Designing a minibinder against ribosomal protein uS17c

The binder covers a stretch of beta strands and adjoining loops on small ribosomal subunit protein uS17c, a surface where lysines and arginines lie among isoleucines, threonines and tyrosines.

Target sequence: MTSKETIGIVVSNKMDKTVTVRVKNPIAHKKYGKIITRTNKYYVHDPSNTCKIGDKVKIQETRPLSKNKRWKIIELIQH

Starting binder, 90 residues: GLPEEYPEDFVEDLRKNLEELIDEIKKEGIRNPYEINELVENKIDEVLDKYFPNPSMEFIYELVFDLKTLTLYVYFFAKKKTEEFKFKFN

Co-folded model of the target and the binder:
């Protein structure tokens, strides 16, 4: 199984042991005069309830922890 | 995974919230497309939390600011249908 890691910002921590993380994937600007941003929003396992809104976190894809929760916190980069 | 489609109440409430935000942006004189995109993304997160407070699905959305037409497009991707929102700044 290949595990992916990415970095995002915590945008909600209202759930028990789960945070919502926004991962921005800037798409290269084209000469056509457009600014394009694609964003993924993931539910991420935070078993200690330690993440706060605005925290920069590293997350790792896991086997599903619930129907739609397949990510976990592996590092708090910035508090 | 991605939803099959977005609930109509979410789509309508998001449209209303974004319309109100765009009106505020115009009134405040904010012209920087990067700043506009960030403000819009923050509102999107707020509305998503209102309608999807429990882990139910993953979300992919895209903001396209067209500098030639001064138009912001917002796309919400689903398996069967992409929702599109269009806001002019002219």
């Amino acid at each position: 199984m290949t595990s992916k890691e990415t970095i995002g910002i915590v945008v909600s921590n209202k759930m028990d042991k789960t945070v919502t993380v926004r991962v921005k994937n800037p798409i290269a600007h084209k000469k056509y005069g457009k600014i394009i941003t694609r964003t993924n929003k993931y539910y991420v396992h935070d078993p200690s309830n330690t993440c706060k809104i605005g925290d920069k976190v590293k997350i790792q894809e896991t086997r599903p922890l619930s129907k739609n929760k397949r990510w976990k916190i592996i590092e708090l980069i910035q508090h | 995974g991605l939803p099959e489609e977005y609930p109509e109440d979410f789509v309508e409430d998001l449209r209303k919230n974004l319309e109100e935000l765009i009106d505020e942006i115009k009134k405040e004189g904010i012209r920087n497309p990067y700043e506009i995109n960030e403000l819009v993304e923050n509102k999107i997160d707020e509305v998503l939390d209102k309608y999807f407070p429990n882990p139910s699905m993953e979300f992919i959305y895209e903001l396209v600011f067209d500098l030639k037409t001064l138009t912001l497009y917002v796309y919400f991707f689903a398996k069967k249908k992409t929702e599109e929102f269009k806001f002019k700044f002219n």

All structures here are computed rather than measured, so read every effect on binding as a prediction.

The binder's first strand pairs with a target strand: binder F59, Y61, L63 and F65 make backbone hydrogen bonds with target K41, T39, T37 and I35, respectively. Alongside, the binder's second helix presents E38, E41, D45 and D49 to target R22, K24 and K41. Each mutant carries one replacement and is compared with the parent, the best design so far.

Replacing F with Y at position 52, in a binder loop, leaves predicted binding essentially unchanged. The phenylalanine has a backbone-mediated hydrogen bond with target Y43, whereas the tyrosine only grazes that residue. The added hydroxyl finds no evident partner, and F52 stays.

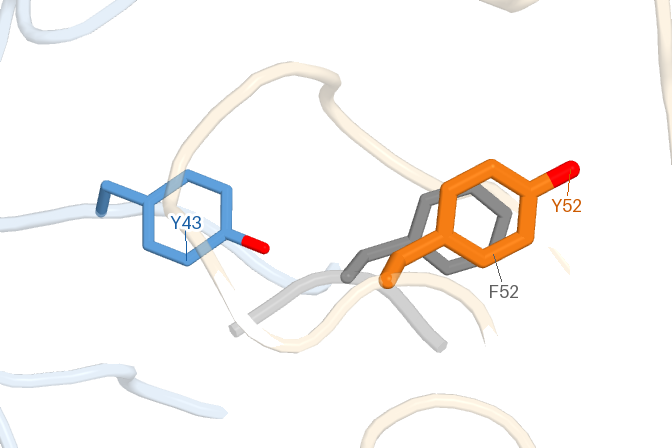
F to Y at position 52 near target Y43, with the old side chain gray, the new one orange and the target blue. These views use one predicted model apiece and draw its polar contacts as dashes; the text counts only contacts that most of the models share.

K to I at position 68 is predicted to weaken binding greatly. This loop lysine makes only glancing contact with target Y32 and G33, yet the mutant cannot be placed reliably on the target. Such light contacts do not explain the loss, though a beta-branched side chain may suit the loop poorly.

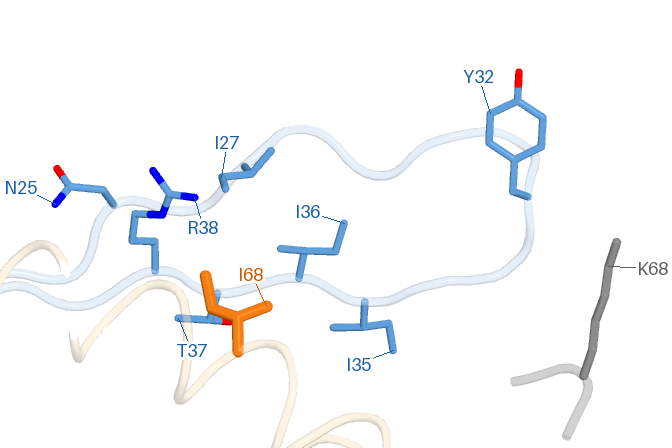
K to I at position 68, overlaid on the parent's pose, with target residues including Y32 and I35.

With E to A at position 58, predicted binding is reduced. The glutamate, just before the binder's first strand, rests against target Y42 and forms a salt bridge with target R70. Alanine has neither its reach nor its charge, a plausible cause, although the mutant's pose is too uncertain to inspect.

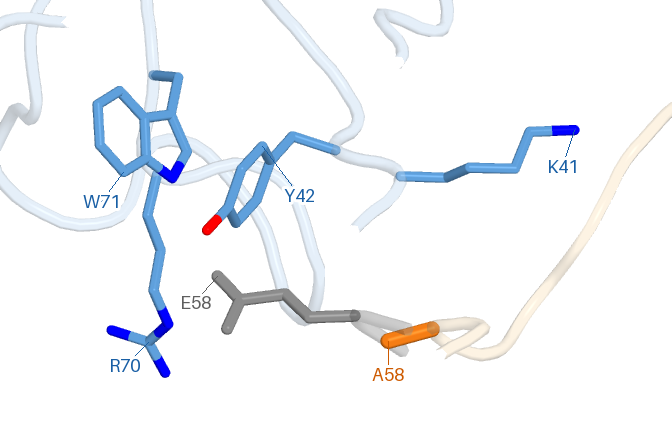
E to A at position 58, with target K41, Y42, R70 and W71.

G to W at position 1 is computed to be about neutral. Both residues merely brush target R70. Hydrogen bonds shift in the binder loop at positions 54 to 56, but the large ring gains no real packing at the chain's end and is not retained.

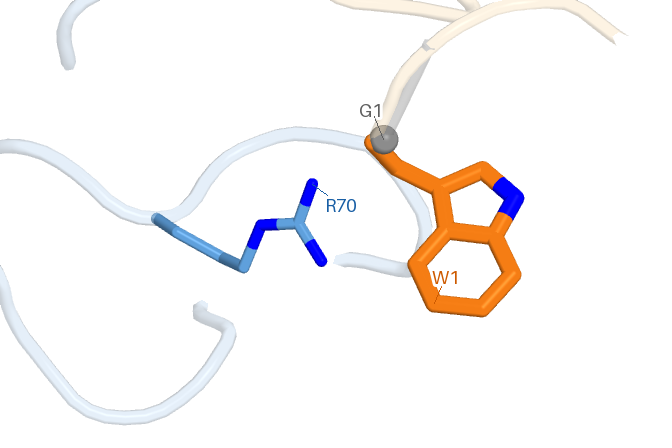
G to W at position 1, with target R70.

I to E at position 60, in the first strand, is predicted to strengthen binding. Isoleucine lies against target R38. Glutamate preserves that contact, adds a salt bridge to the same arginine and also reaches target N40. The likely lesson is that its methylene groups can still pack while its carboxylate complements the charge. This mutant becomes the parent.

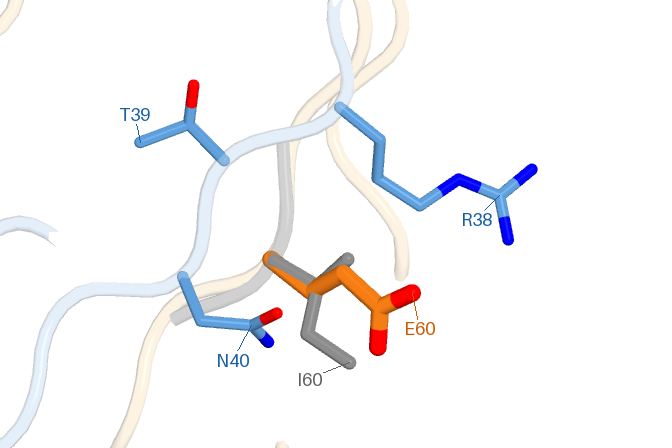
I to E at position 60, with target R38, T39 and N40.

The mutant with E to L at position 58 comes out behind in the prediction. In the current parent, the glutamate contacts target Y42 without the R70 salt bridge, and leucine yields no dependable pose. Since both a small and a larger nonpolar residue fall short, polarity probably matters here beyond any one ion pair.

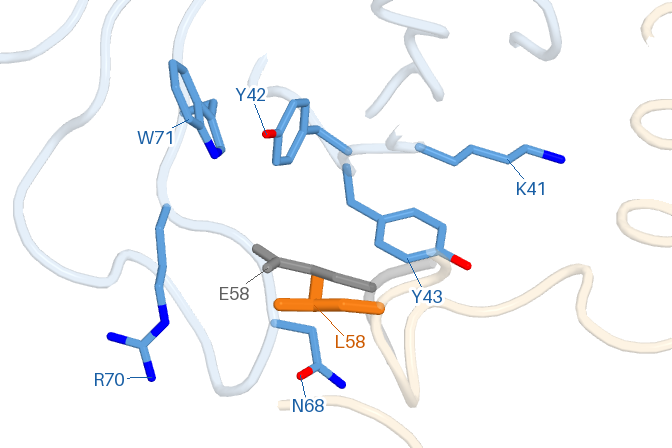
E to L at position 58, with target residues including Y42, R70 and W71.

Y to W at position 61 is predicted to boost binding. Both residues pair through the backbone with target T39 and pack against it, but tryptophan also reaches target R22 and K41. Its broad indole ring suits the long side chains of arginine and lysine, which apparently outweighs a lost salt bridge between binder E41 and target K24. W61 joins E60 in the parent.

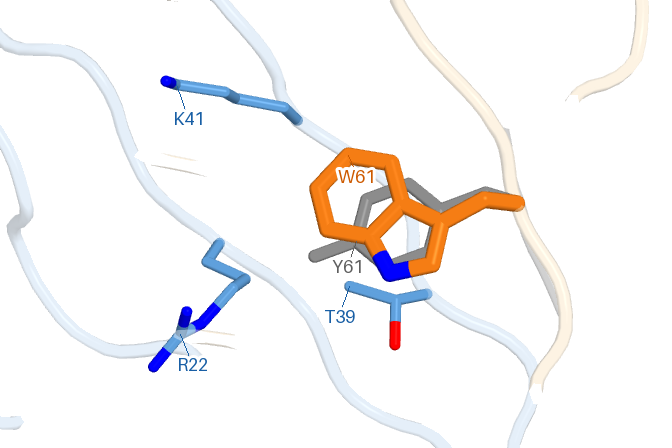
Y to W at position 61, with target R22, T39 and K41.

Changing W to Q at position 61 is computed to be unfavorable. Glutamine maintains the backbone pairing but gives up the packing against target R22, T39 and K41, and contacts along the binder helix rearrange. Taken together, the residues tried here suggest that a large aromatic surface adds something beyond strand pairing.

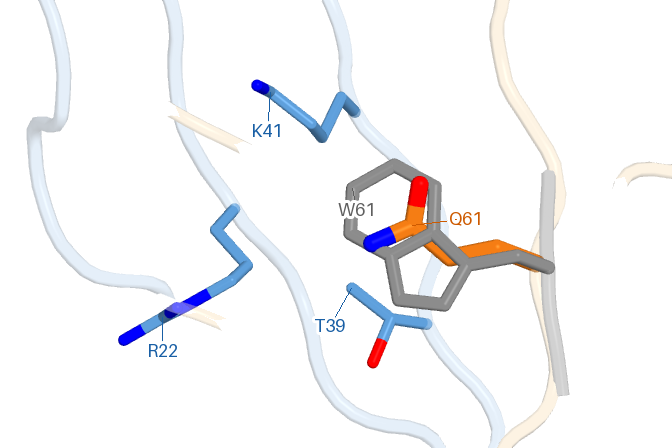
W to Q at position 61, with target R22, T39 and K41.

L to W at position 48, in the second helix, is predicted to diminish binding. Leucine scarcely reaches target K41, while tryptophan settles against it. However, binder F59 loses its packing with that lysine, and binder W61 loses target R22. The new ring seems to compete with aromatic residues already in place.

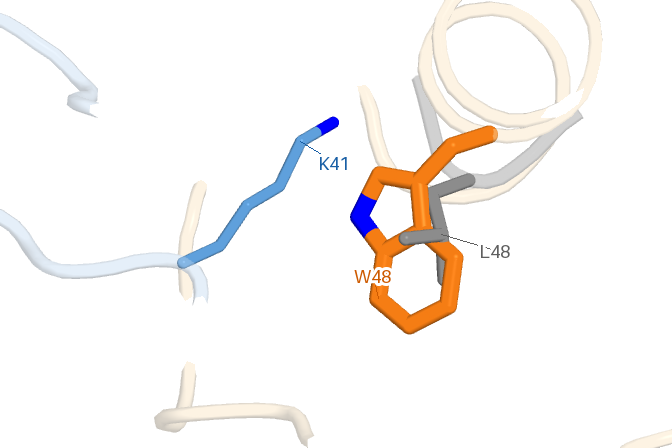
L to W at position 48, with target K41.

Predicted binding is about the same after V to M at position 64. Either side chain extends from the first strand to meet target K34 and I36. A new contact between binder Y34 and target I27 brings no clear benefit, so valine remains.

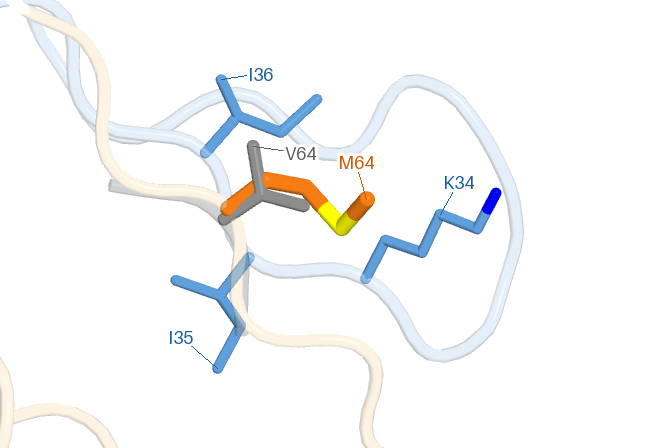
V to M at position 64, with target K34, I35 and I36.

F to G at position 59 is predicted to weaken binding. The backbone hydrogen bond to target K41 survives, but the ring's packing disappears, as do the salt bridges from binder D45 and D49 to that lysine. The phenylalanine may hold the lysine where those acids can reach it, and glycine may also loosen the strand.

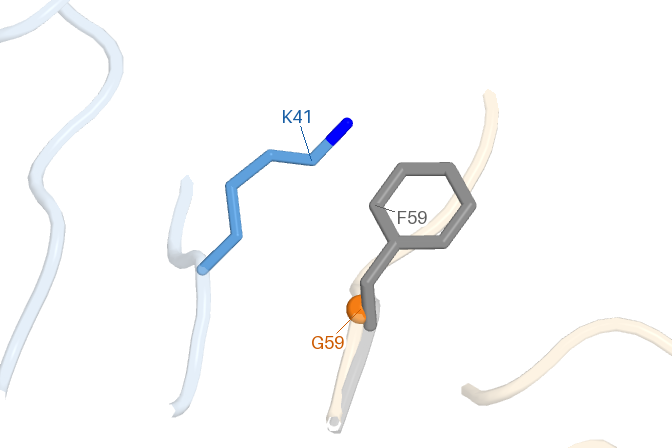
F to G at position 59, with target K41.

N to D at position 42 comes out roughly level in the prediction. A hydrogen bond from the helix to target R22 becomes a salt bridge. That arginine already has acidic partners on the binder, so another may add little. The parent keeps asparagine.

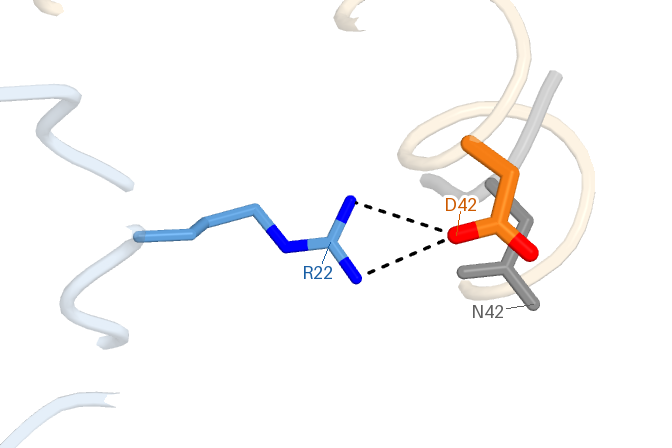
N to D at position 42, with target R22.

For M to Y at position 57, predicted binding is improved. The loop methionine lightly touches target Y43 and N68, while tyrosine only skims Y43, and a hydrogen bond between binder S56 and target N68 is lost. These contacts do not account for the gain. Y57 is carried forward with E60 and W61.

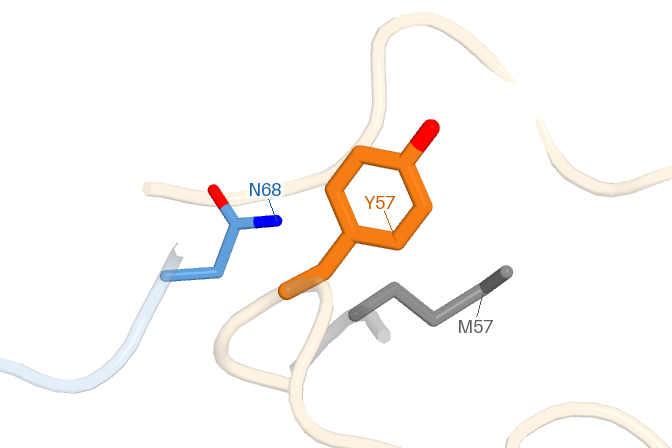
M to Y at position 57, with target N68.

F to L at position 52 is computed to be strongly unfavorable. The hydrogen bond with target Y43 gives way to packing against target T20. In the binder helix, E38 loses its salt bridge to target R22, and E41 loses a hydrogen bond with R22 and its packing against target T39. Since tyrosine is tolerated at position 52, an aromatic ring may help keep the loop and helix aligned.

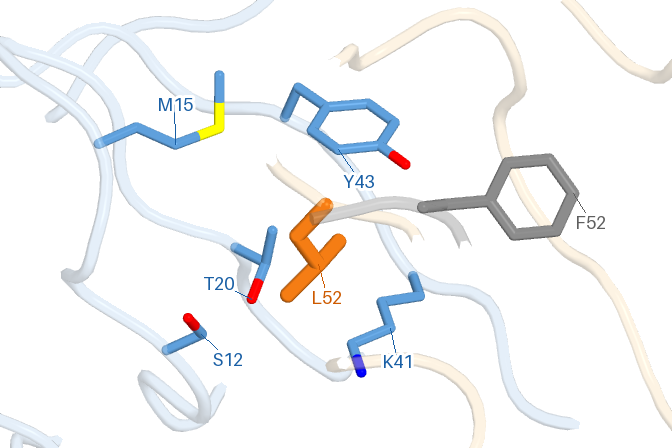
F to L at position 52, with the parent overlaid on the mutant's pose and target residues including T20 and Y43.

Replacing N with F at position 37 has little effect on predicted binding. This helix asparagine hardly meets target T37, whereas phenylalanine lies against both T37 and target I35. Extra contact need not bring an advantage, and the replacement is not kept.

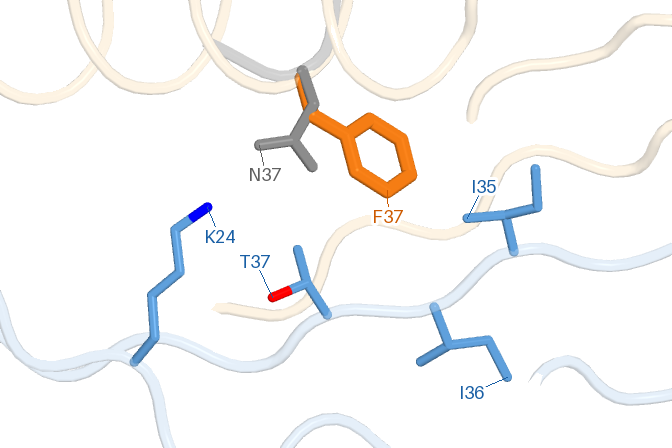
N to F at position 37, with target K24, I35, I36 and T37.

D to P at position 66 comes out far behind in the prediction. The aspartate sits against target K34, between binder F65 and L67, which both hydrogen bond to the target backbone. No trustworthy pose emerges for the mutant. Proline lacks an amide hydrogen and restricts the backbone, so it probably distorts this end of the paired strand.

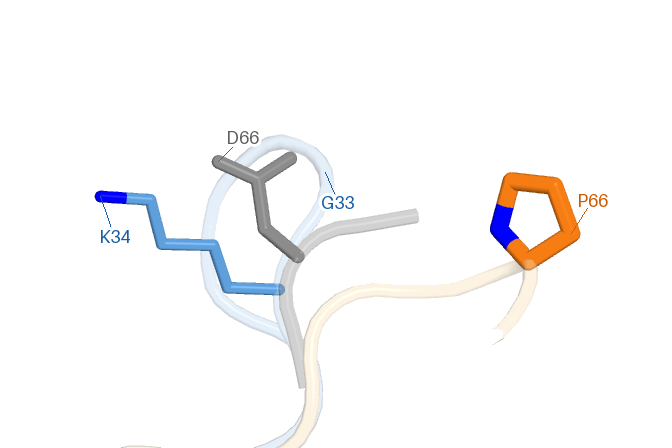
D to P at position 66, overlaid on the parent's pose, with target G33 and K34.

The best design combines M to Y at position 57, I to E at position 60 and Y to W at position 61. Its predicted binding is much improved over the start, with moderate confidence in the modeled interface.

Final sequence: GLPEEYPEDFVEDLRKNLEELIDEIKKEGIRNPYEINELVENKIDEVLDKYFPNPSYEFEWELVFDLKTLTLYVYFFAKKKTEEFKFKFN

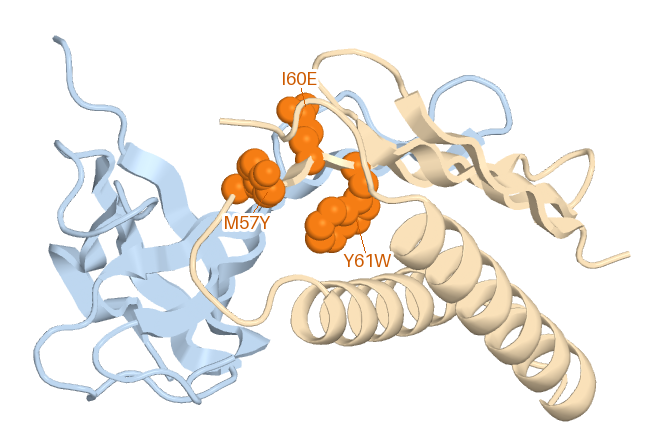
The final complex, with the target pale blue, the binder pale orange and the replaced side chains as orange spheres.

Against this target, the predictions favor a binder whose residues 59 to 67 pair with the target backbone from K41 to G33, supported by an acidic helix facing target R22, K24 and K41. On the binder strand, they favor phenylalanine at 59 and tryptophan at 61 to pack against basic side chains, and glutamate at 60 to pair with target R38. Valine or methionine serves at 64. In the preceding loop, they prefer an aromatic residue at 52, glutamate at 58 and, for reasons the contacts leave open, tyrosine at 57.

The changes to avoid, by the same predictions, are proline at 66, isoleucine at 68, alanine or leucine at 58, a bulky ring at 48, and loss of the rings at 52, 59 or 61. A new contact is best judged together with what it displaces and with the partners that the target residue already has.